# Nanobody variants against the Paenibacillus YlzJ-like protein

Target, the YlzJ-like protein from Paenibacillus: MKKKDIQLALVSSMCQRVHLVSGETYTGKCEINPISDVLEVSTQEGRLTLPYWTIKRFVSFNPRGETNEQTQTFR

Starting nanobody, numbered sequentially along the chain: EVQLVESGGGVVQPGGSLRLSCAASGFTFDYYIEYWYRQAAGIERELIASISFWGHTSYVDSVKGRFTISRDNSENTMYLQMNSLRAEDTGLYYCAKLELPPLPGGGFLSTNEYWGQGTLVTVSS

Here is the predicted structure of the unmutated complex.
Amino acid sequence: MKKKDIQLALVSSMCQRVHLVSGETYTGKCEINPISDVLEVSTQEGRLTLPYWTIKRFVSFNPRGETNEQTQTFR
Amino acid sequence: EVQLVESGGGVVQPGGSLRLSCAASGFTFDYYIEYWYRQAAGIERELIASISFWGHTSYVDSVKGRFTISRDNSENTMYLQMNSLRAEDTGLYYCAKLELPPLPGGGFLSTNEYWGQGTLVTVSS
Repeated sequence: MKKKDIQLALVSSMCQRVHLVSGETYTGKCEINPISDVLEVSTQEGRLTLPYWTIKRFVSFNPRGETNEQTQTFR
Repeated sequence: EVQLVESGGGVVQPGGSLRLSCAASGFTFDYYIEYWYRQAAGIERELIASISFWGHTSYVDSVKGRFTISRDNSENTMYLQMNSLRAEDTGLYYCAKLELPPLPGGGFLSTNEYWGQGTLVTVSS
């Protein structure tokens, strides 16, 4: 995804299910790291570093169990 | 054990240039992000540049166009070329390295972060 599209997806919630272009998914608190210019995801497996090109789309995740799907160009 | 050693700091006039080096030893992983930070007296350490093992570079706006981060894999050394130096660039410059073991699907786990001791850059007329 493009950085700007990632920023837009995170406006409503930092908690996301992140779908990678590979088909893998990770769920957690998402932040763009302005330092390394990557997406960081705090998950139960630990903190992940995701280069933007590995990311396909987001589904918004409320810590209390609500989810919303975010769309991007390649959906 | 991973050790990072900065060198190349010194005193330079405004508008001048310096090249910093960060030599790594004891390093066994091929997946990482490397950083340059600086710290001026009385303020918190600031990230100024990064380079990933996949070759992506990023800079803070205050150094864009003046500083260039690069890496020599054969020497296991990262560089910071600093041009058009200004008084506000004065500070202690640190390198850092974040290990990124790969996960299935092209993501990485952020594990250990290593720091050097710093090299001093003074820009004064």

All structures and outcomes here come from computational prediction, not from experiment.

Step 1. The H56R variant is predicted to bind about as well as the starting design, which remains the baseline. H56, in the binder's CDR2, hydrogen-bonds to D37 on a target strand. Arginine lies against the same aspartate and forms a salt bridge, while new contacts appear nearby with target P34, I35 and S36. These additions bring no evident benefit.

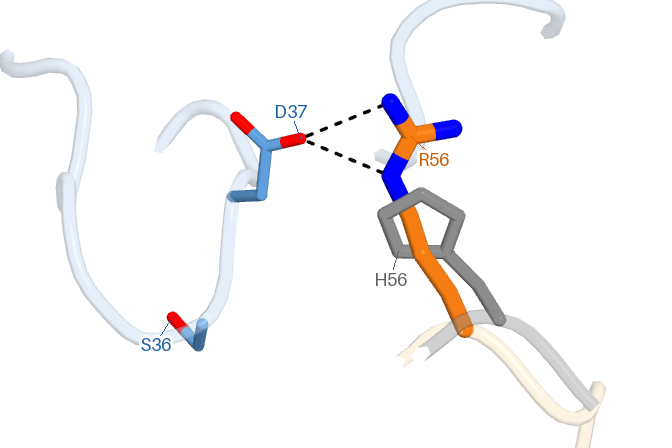
H56R beside target S36 and D37, with the old side chain in gray, the new one in orange and target residues in blue. Dashes in these pictures mark polar contacts in a single prediction; a bond that most other predictions lack is treated as absent in the text.

Step 2. With G105D, the modelled binder appears to hold the target less tightly, so glycine stays. The backbone of this CDR3 residue hydrogen-bonds to target S22, but the aspartate variant cannot be placed reliably. The loop may need glycine's flexibility, or the added negative charge may sit badly near target E24.

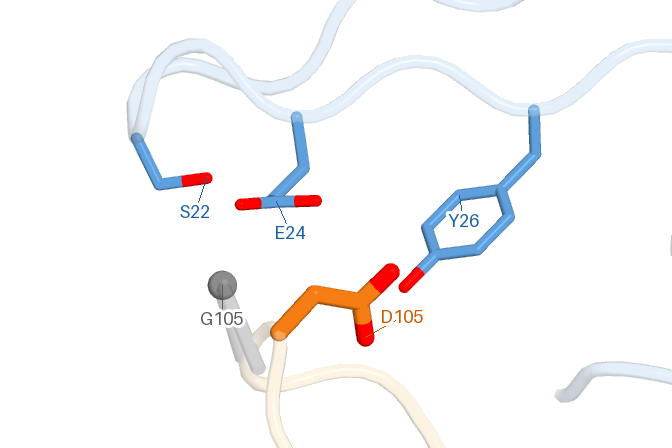
G105D laid onto the baseline pose, with target S22, E24 and Y26.

Step 3. The F108P variant is expected to bind less strongly and is dropped. F108, in CDR3, pairs its backbone with that of target T49 and rests against target P51. The variant has no dependable pose. Proline lacks both an amide hydrogen and an aromatic ring, so it could plausibly disturb the pairing as well as the packing.

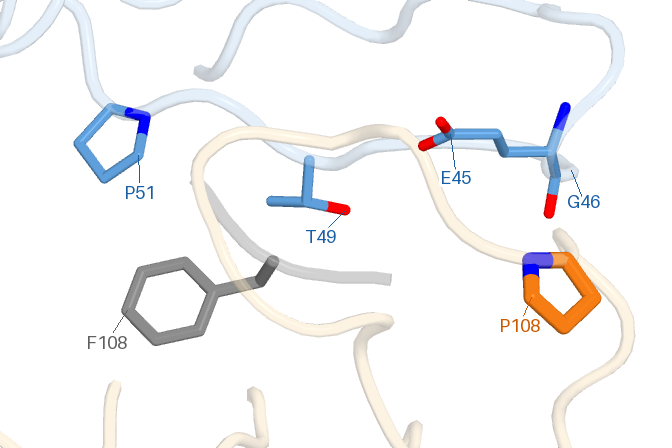
F108P superimposed on the baseline pose, with target E45, G46, T49 and P51.

Step 4. I33H against the baseline: the predicted advantage in binding goes to the baseline. I33, in CDR1, touches S36 in a target loop. With histidine the arrangement of the complex is uncertain, so a poor fit of the flatter, more polar ring is only a guess. Isoleucine stays.

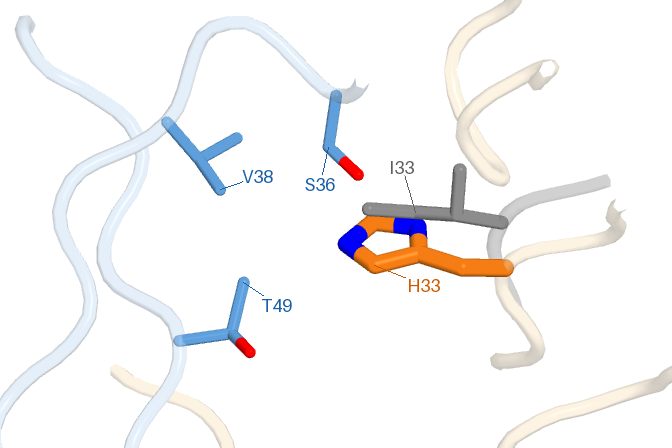
I33H with target S36, V38 and T49.

Step 5. The F108L variant is expected to show weaker binding than the baseline. Leucine is hydrophobic and could in principle keep the backbone bond to target T49, yet no convincing pose emerges. Taken with the proline result, this suggests that the phenyl ring against target P51 matters in its own right. F108 is retained.

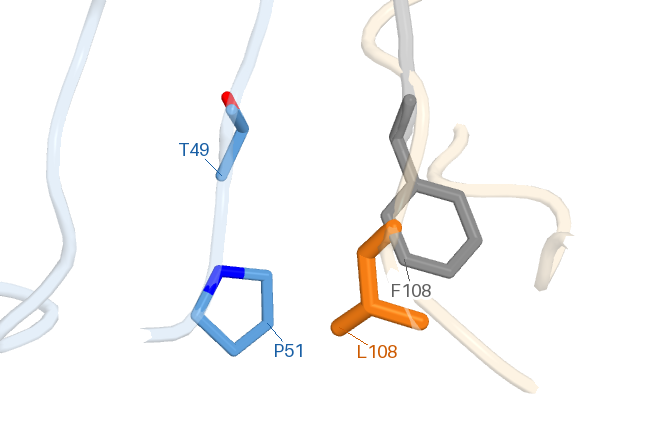
F108L with target T49 and P51.

Step 6. Computed for W54D: weaker binding to the target. W54, in CDR2, covers target V38 and P51, two nonpolar strand residues. Where the variant would sit is unclear, but a short, charged side chain is probably a poor substitute for a broad ring on such a surface. The baseline is unchanged.

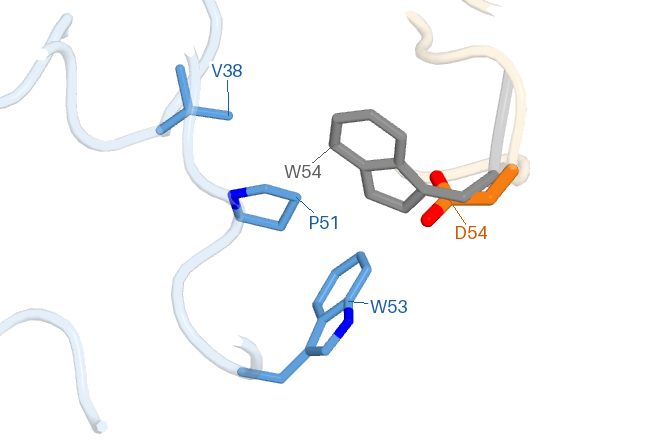
W54D laid onto the baseline pose, with target V38, P51 and W53.

Step 7. The S110N variant is predicted to bind the target better. S110, in CDR3, lies against target R47, pairs with its backbone and hydrogen-bonds to target T49. Asparagine keeps all of this and adds a hydrogen bond to the T49 backbone. Its longer amide side chain seems to reach a polar group on the strand that serine cannot. S110N joins the baseline.

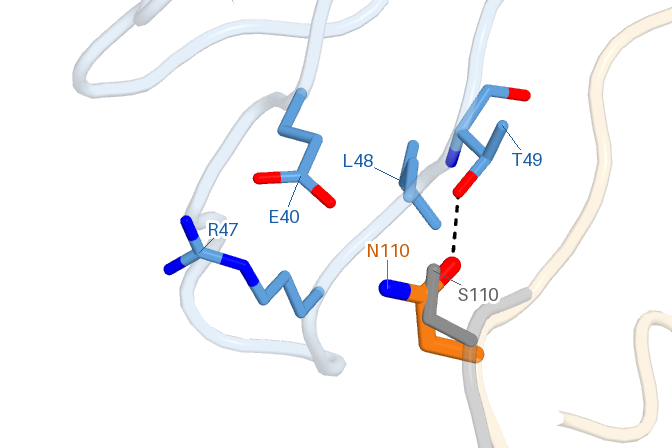
S110N with target E40, R47, L48 and T49.

Step 8. With G107A, the modelled binder appears to grip the target far more tightly. G107, in CDR3, only grazes target L20, T49 and L50, whereas alanine settles against target Y26 and L50. The methyl group likely fills a small hydrophobic gap and may also steady the loop. G107A is carried forward alongside S110N.

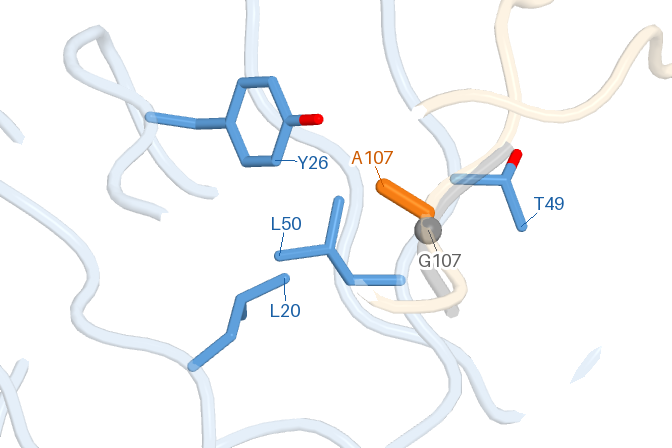
G107A with target L20, Y26, T49 and L50.

Step 9. The W54D variant, now made on the updated baseline, is expected to bind less strongly. Aspartate finds no lasting contact to replace those of tryptophan with target V38 and P51. Binder I33 also loses target S36, and binder H56 loses both its packing and its hydrogen bond with target D37. The tryptophan thus seems to help hold its neighbours in place, and it stays.

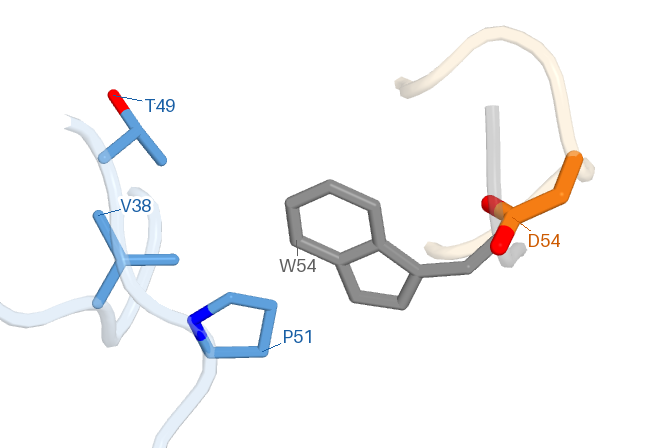
W54D with target V38, T49 and P51.

Step 10. A107L against the baseline: predicted binding favors the baseline by a wide margin. Alanine fits against target Y26 and L50, while the leucine variant has no trustworthy placement. Since alanine outranks both glycine and leucine, the space probably accommodates a methyl group but not a large branched side chain. A107 is kept.

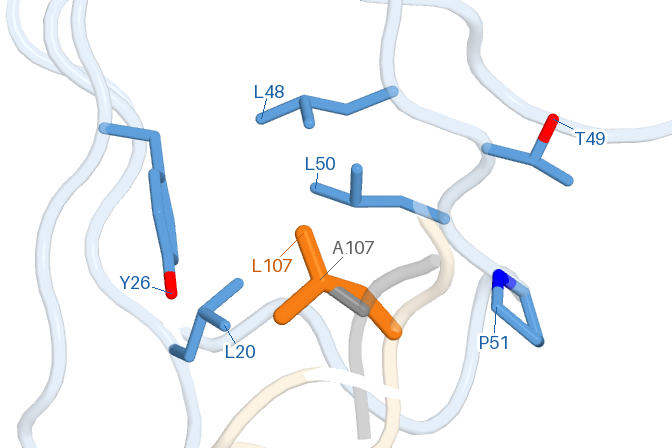
A107L with target L20, Y26, L48, T49, L50 and P51.

Step 11. The L103M variant is expected to show binding on par with the baseline. L103, in CDR3, leans on target L48. Methionine meets target Y26 instead, and binder L109 picks up the contact with L48. One hydrophobic arrangement appears to substitute for another, and the baseline keeps leucine.

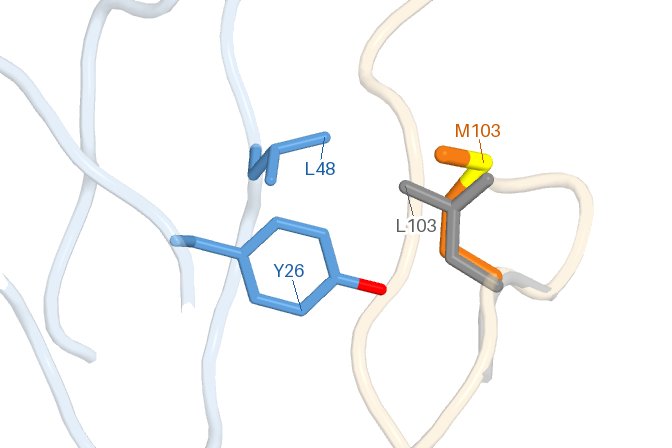
L103M with target Y26 and L48.

Step 12. Computed for N110R: weaker binding to the target. Arginine keeps the backbone pairing with target R47 and a hydrogen bond to target T49, and it adds packing on target L48 and E40, with a salt bridge to the latter. However, it gives up asparagine's bond to the T49 backbone and brings a positive charge close to R47. Those costs presumably outweigh the gains, and N110 stays.

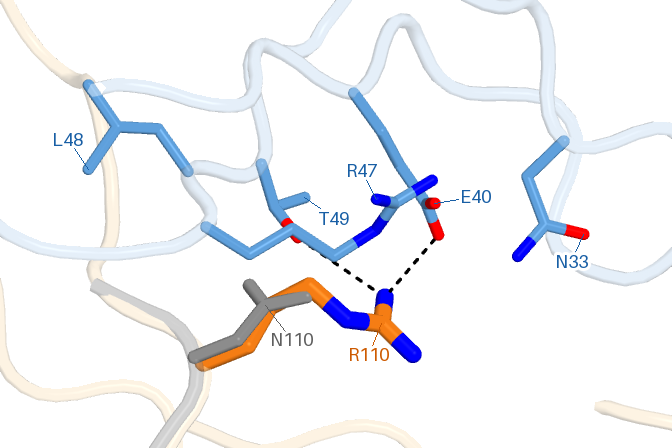
N110R with target N33, E40, R47, L48 and T49.

Step 13. The P104N variant is predicted to bind the target far worse and is set aside. P104, in CDR3, sits against target E24, and its backbone hydrogen-bonds to target Y26. The asparagine variant yields no reliable complex to inspect. One possibility is that proline's ring holds the loop in a shape that a more flexible residue cannot maintain.

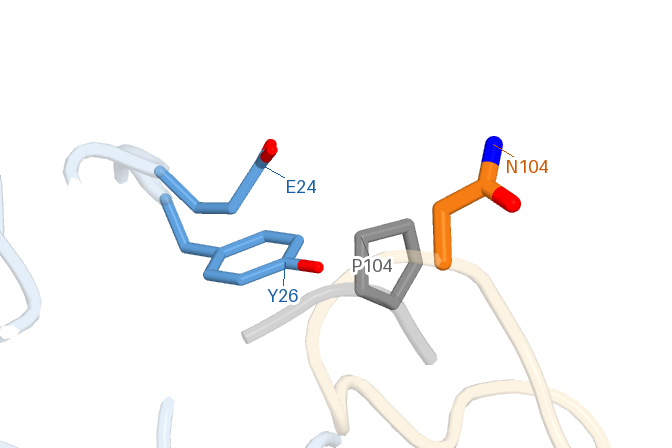
P104N superimposed on the baseline pose, with target E24 and Y26.

Step 14. With P104R, the modelled binder appears to hold the target far less tightly. Arginine preserves the contacts with target E24 and Y26 and even adds a salt bridge to target E45, so the contacts do not explain the result. Two different replacements both fare much worse, which is consistent with a role for proline in shaping the loop. P104 remains.

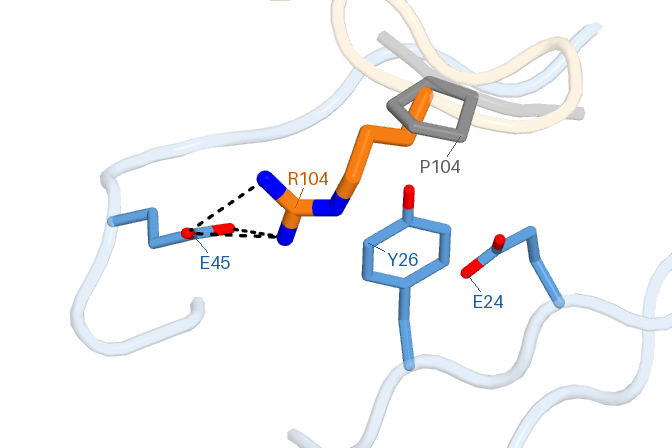
P104R with target E24, Y26 and E45.

Step 15. The H56R variant, this time on the G107A+S110N baseline, is expected to bind about as strongly. Both residues lie against target D37, with arginine exchanging histidine's hydrogen bond for a salt bridge. As in step 1, either polar partner seems to satisfy the aspartate. Histidine stays.

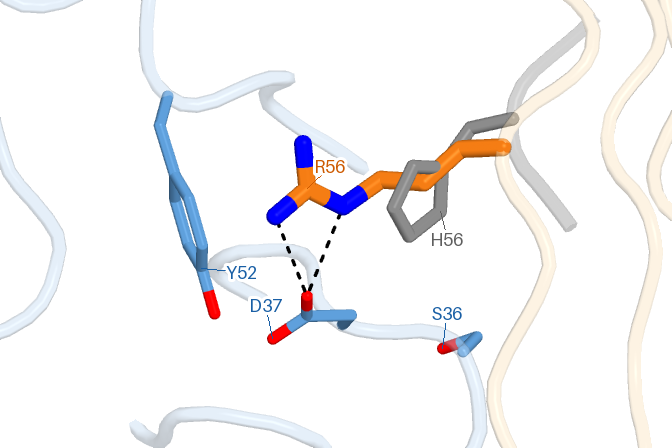
H56R with target S36, D37 and Y52.

Step 16. S58G against the baseline: predicted binding favors the variant by a wide margin. S58, in CDR2, hydrogen-bonds to the backbone of target I35, a residue that glycine merely brushes. Binder S50 also loses its bond to that backbone, binder I33 leaves target S36, and binder L109 leaves target G46. In exchange, binder S50 and H56 close onto S36. These contacts do not readily explain so large a gain, though removing the side chain may let CDR2 seat better against the target loop. S58G is adopted.

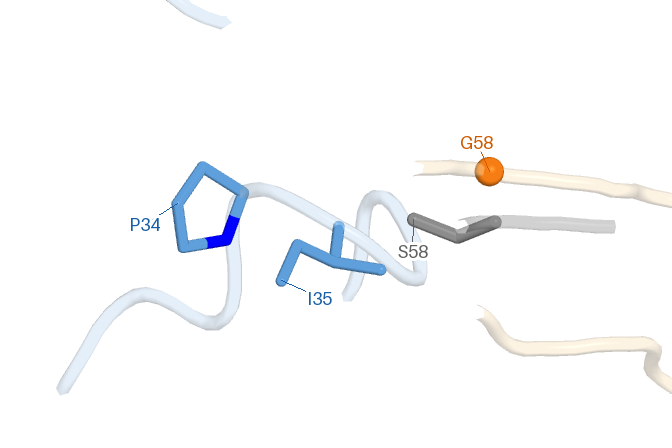
S58G with target P34 and I35.

The best design overall is S58G+G107A+S110N, which has a confidently modelled interface and is predicted to bind far better than the start.

Its sequence: EVQLVESGGGVVQPGGSLRLSCAASGFTFDYYIEYWYRQAAGIERELIASISFWGHTGYVDSVKGRFTISRDNSENTMYLQMNSLRAEDTGLYYCAKLELPPLPGGAFLNTNEYWGQGTLVTVSS

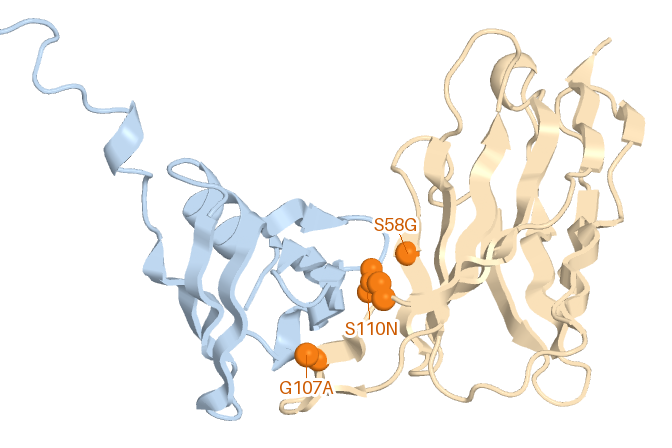
The final complex, with the target in pale blue, the binder in pale orange and the side chains that differ from the start as orange spheres.

The predictions favor a binder whose CDR3 runs along the target strand from R47 to P51, pairing backbone to backbone through binder positions 108 and 110. Among the residues tried, phenylalanine suits 108, where it meets target P51, and asparagine suits 110, where it bonds to target T49. Binder position 107 does best with alanine, a small nonpolar group against target Y26 and L50. Binder P104 and G105 are worth keeping, probably for loop shape, while position 103 accepts leucine or methionine.

Around CDR2, the predictions favor a large aromatic residue, W54, over target V38, P51 and W53, either histidine or arginine at 56 facing target D37, and glycine over serine at 58. In the final model, binder framework residues L47 and V60 cover target I35 and binder L100 meets target T49, although these positions are untested.

The edits to avoid are aspartate at binder positions 54 and 105, bulk at 107, histidine at 33, and loss of the ring at 104 or 108. An added salt bridge is a poor guide to predicted affinity here: arginine forms one at 56, 104 and 110, and improves the design at none of them.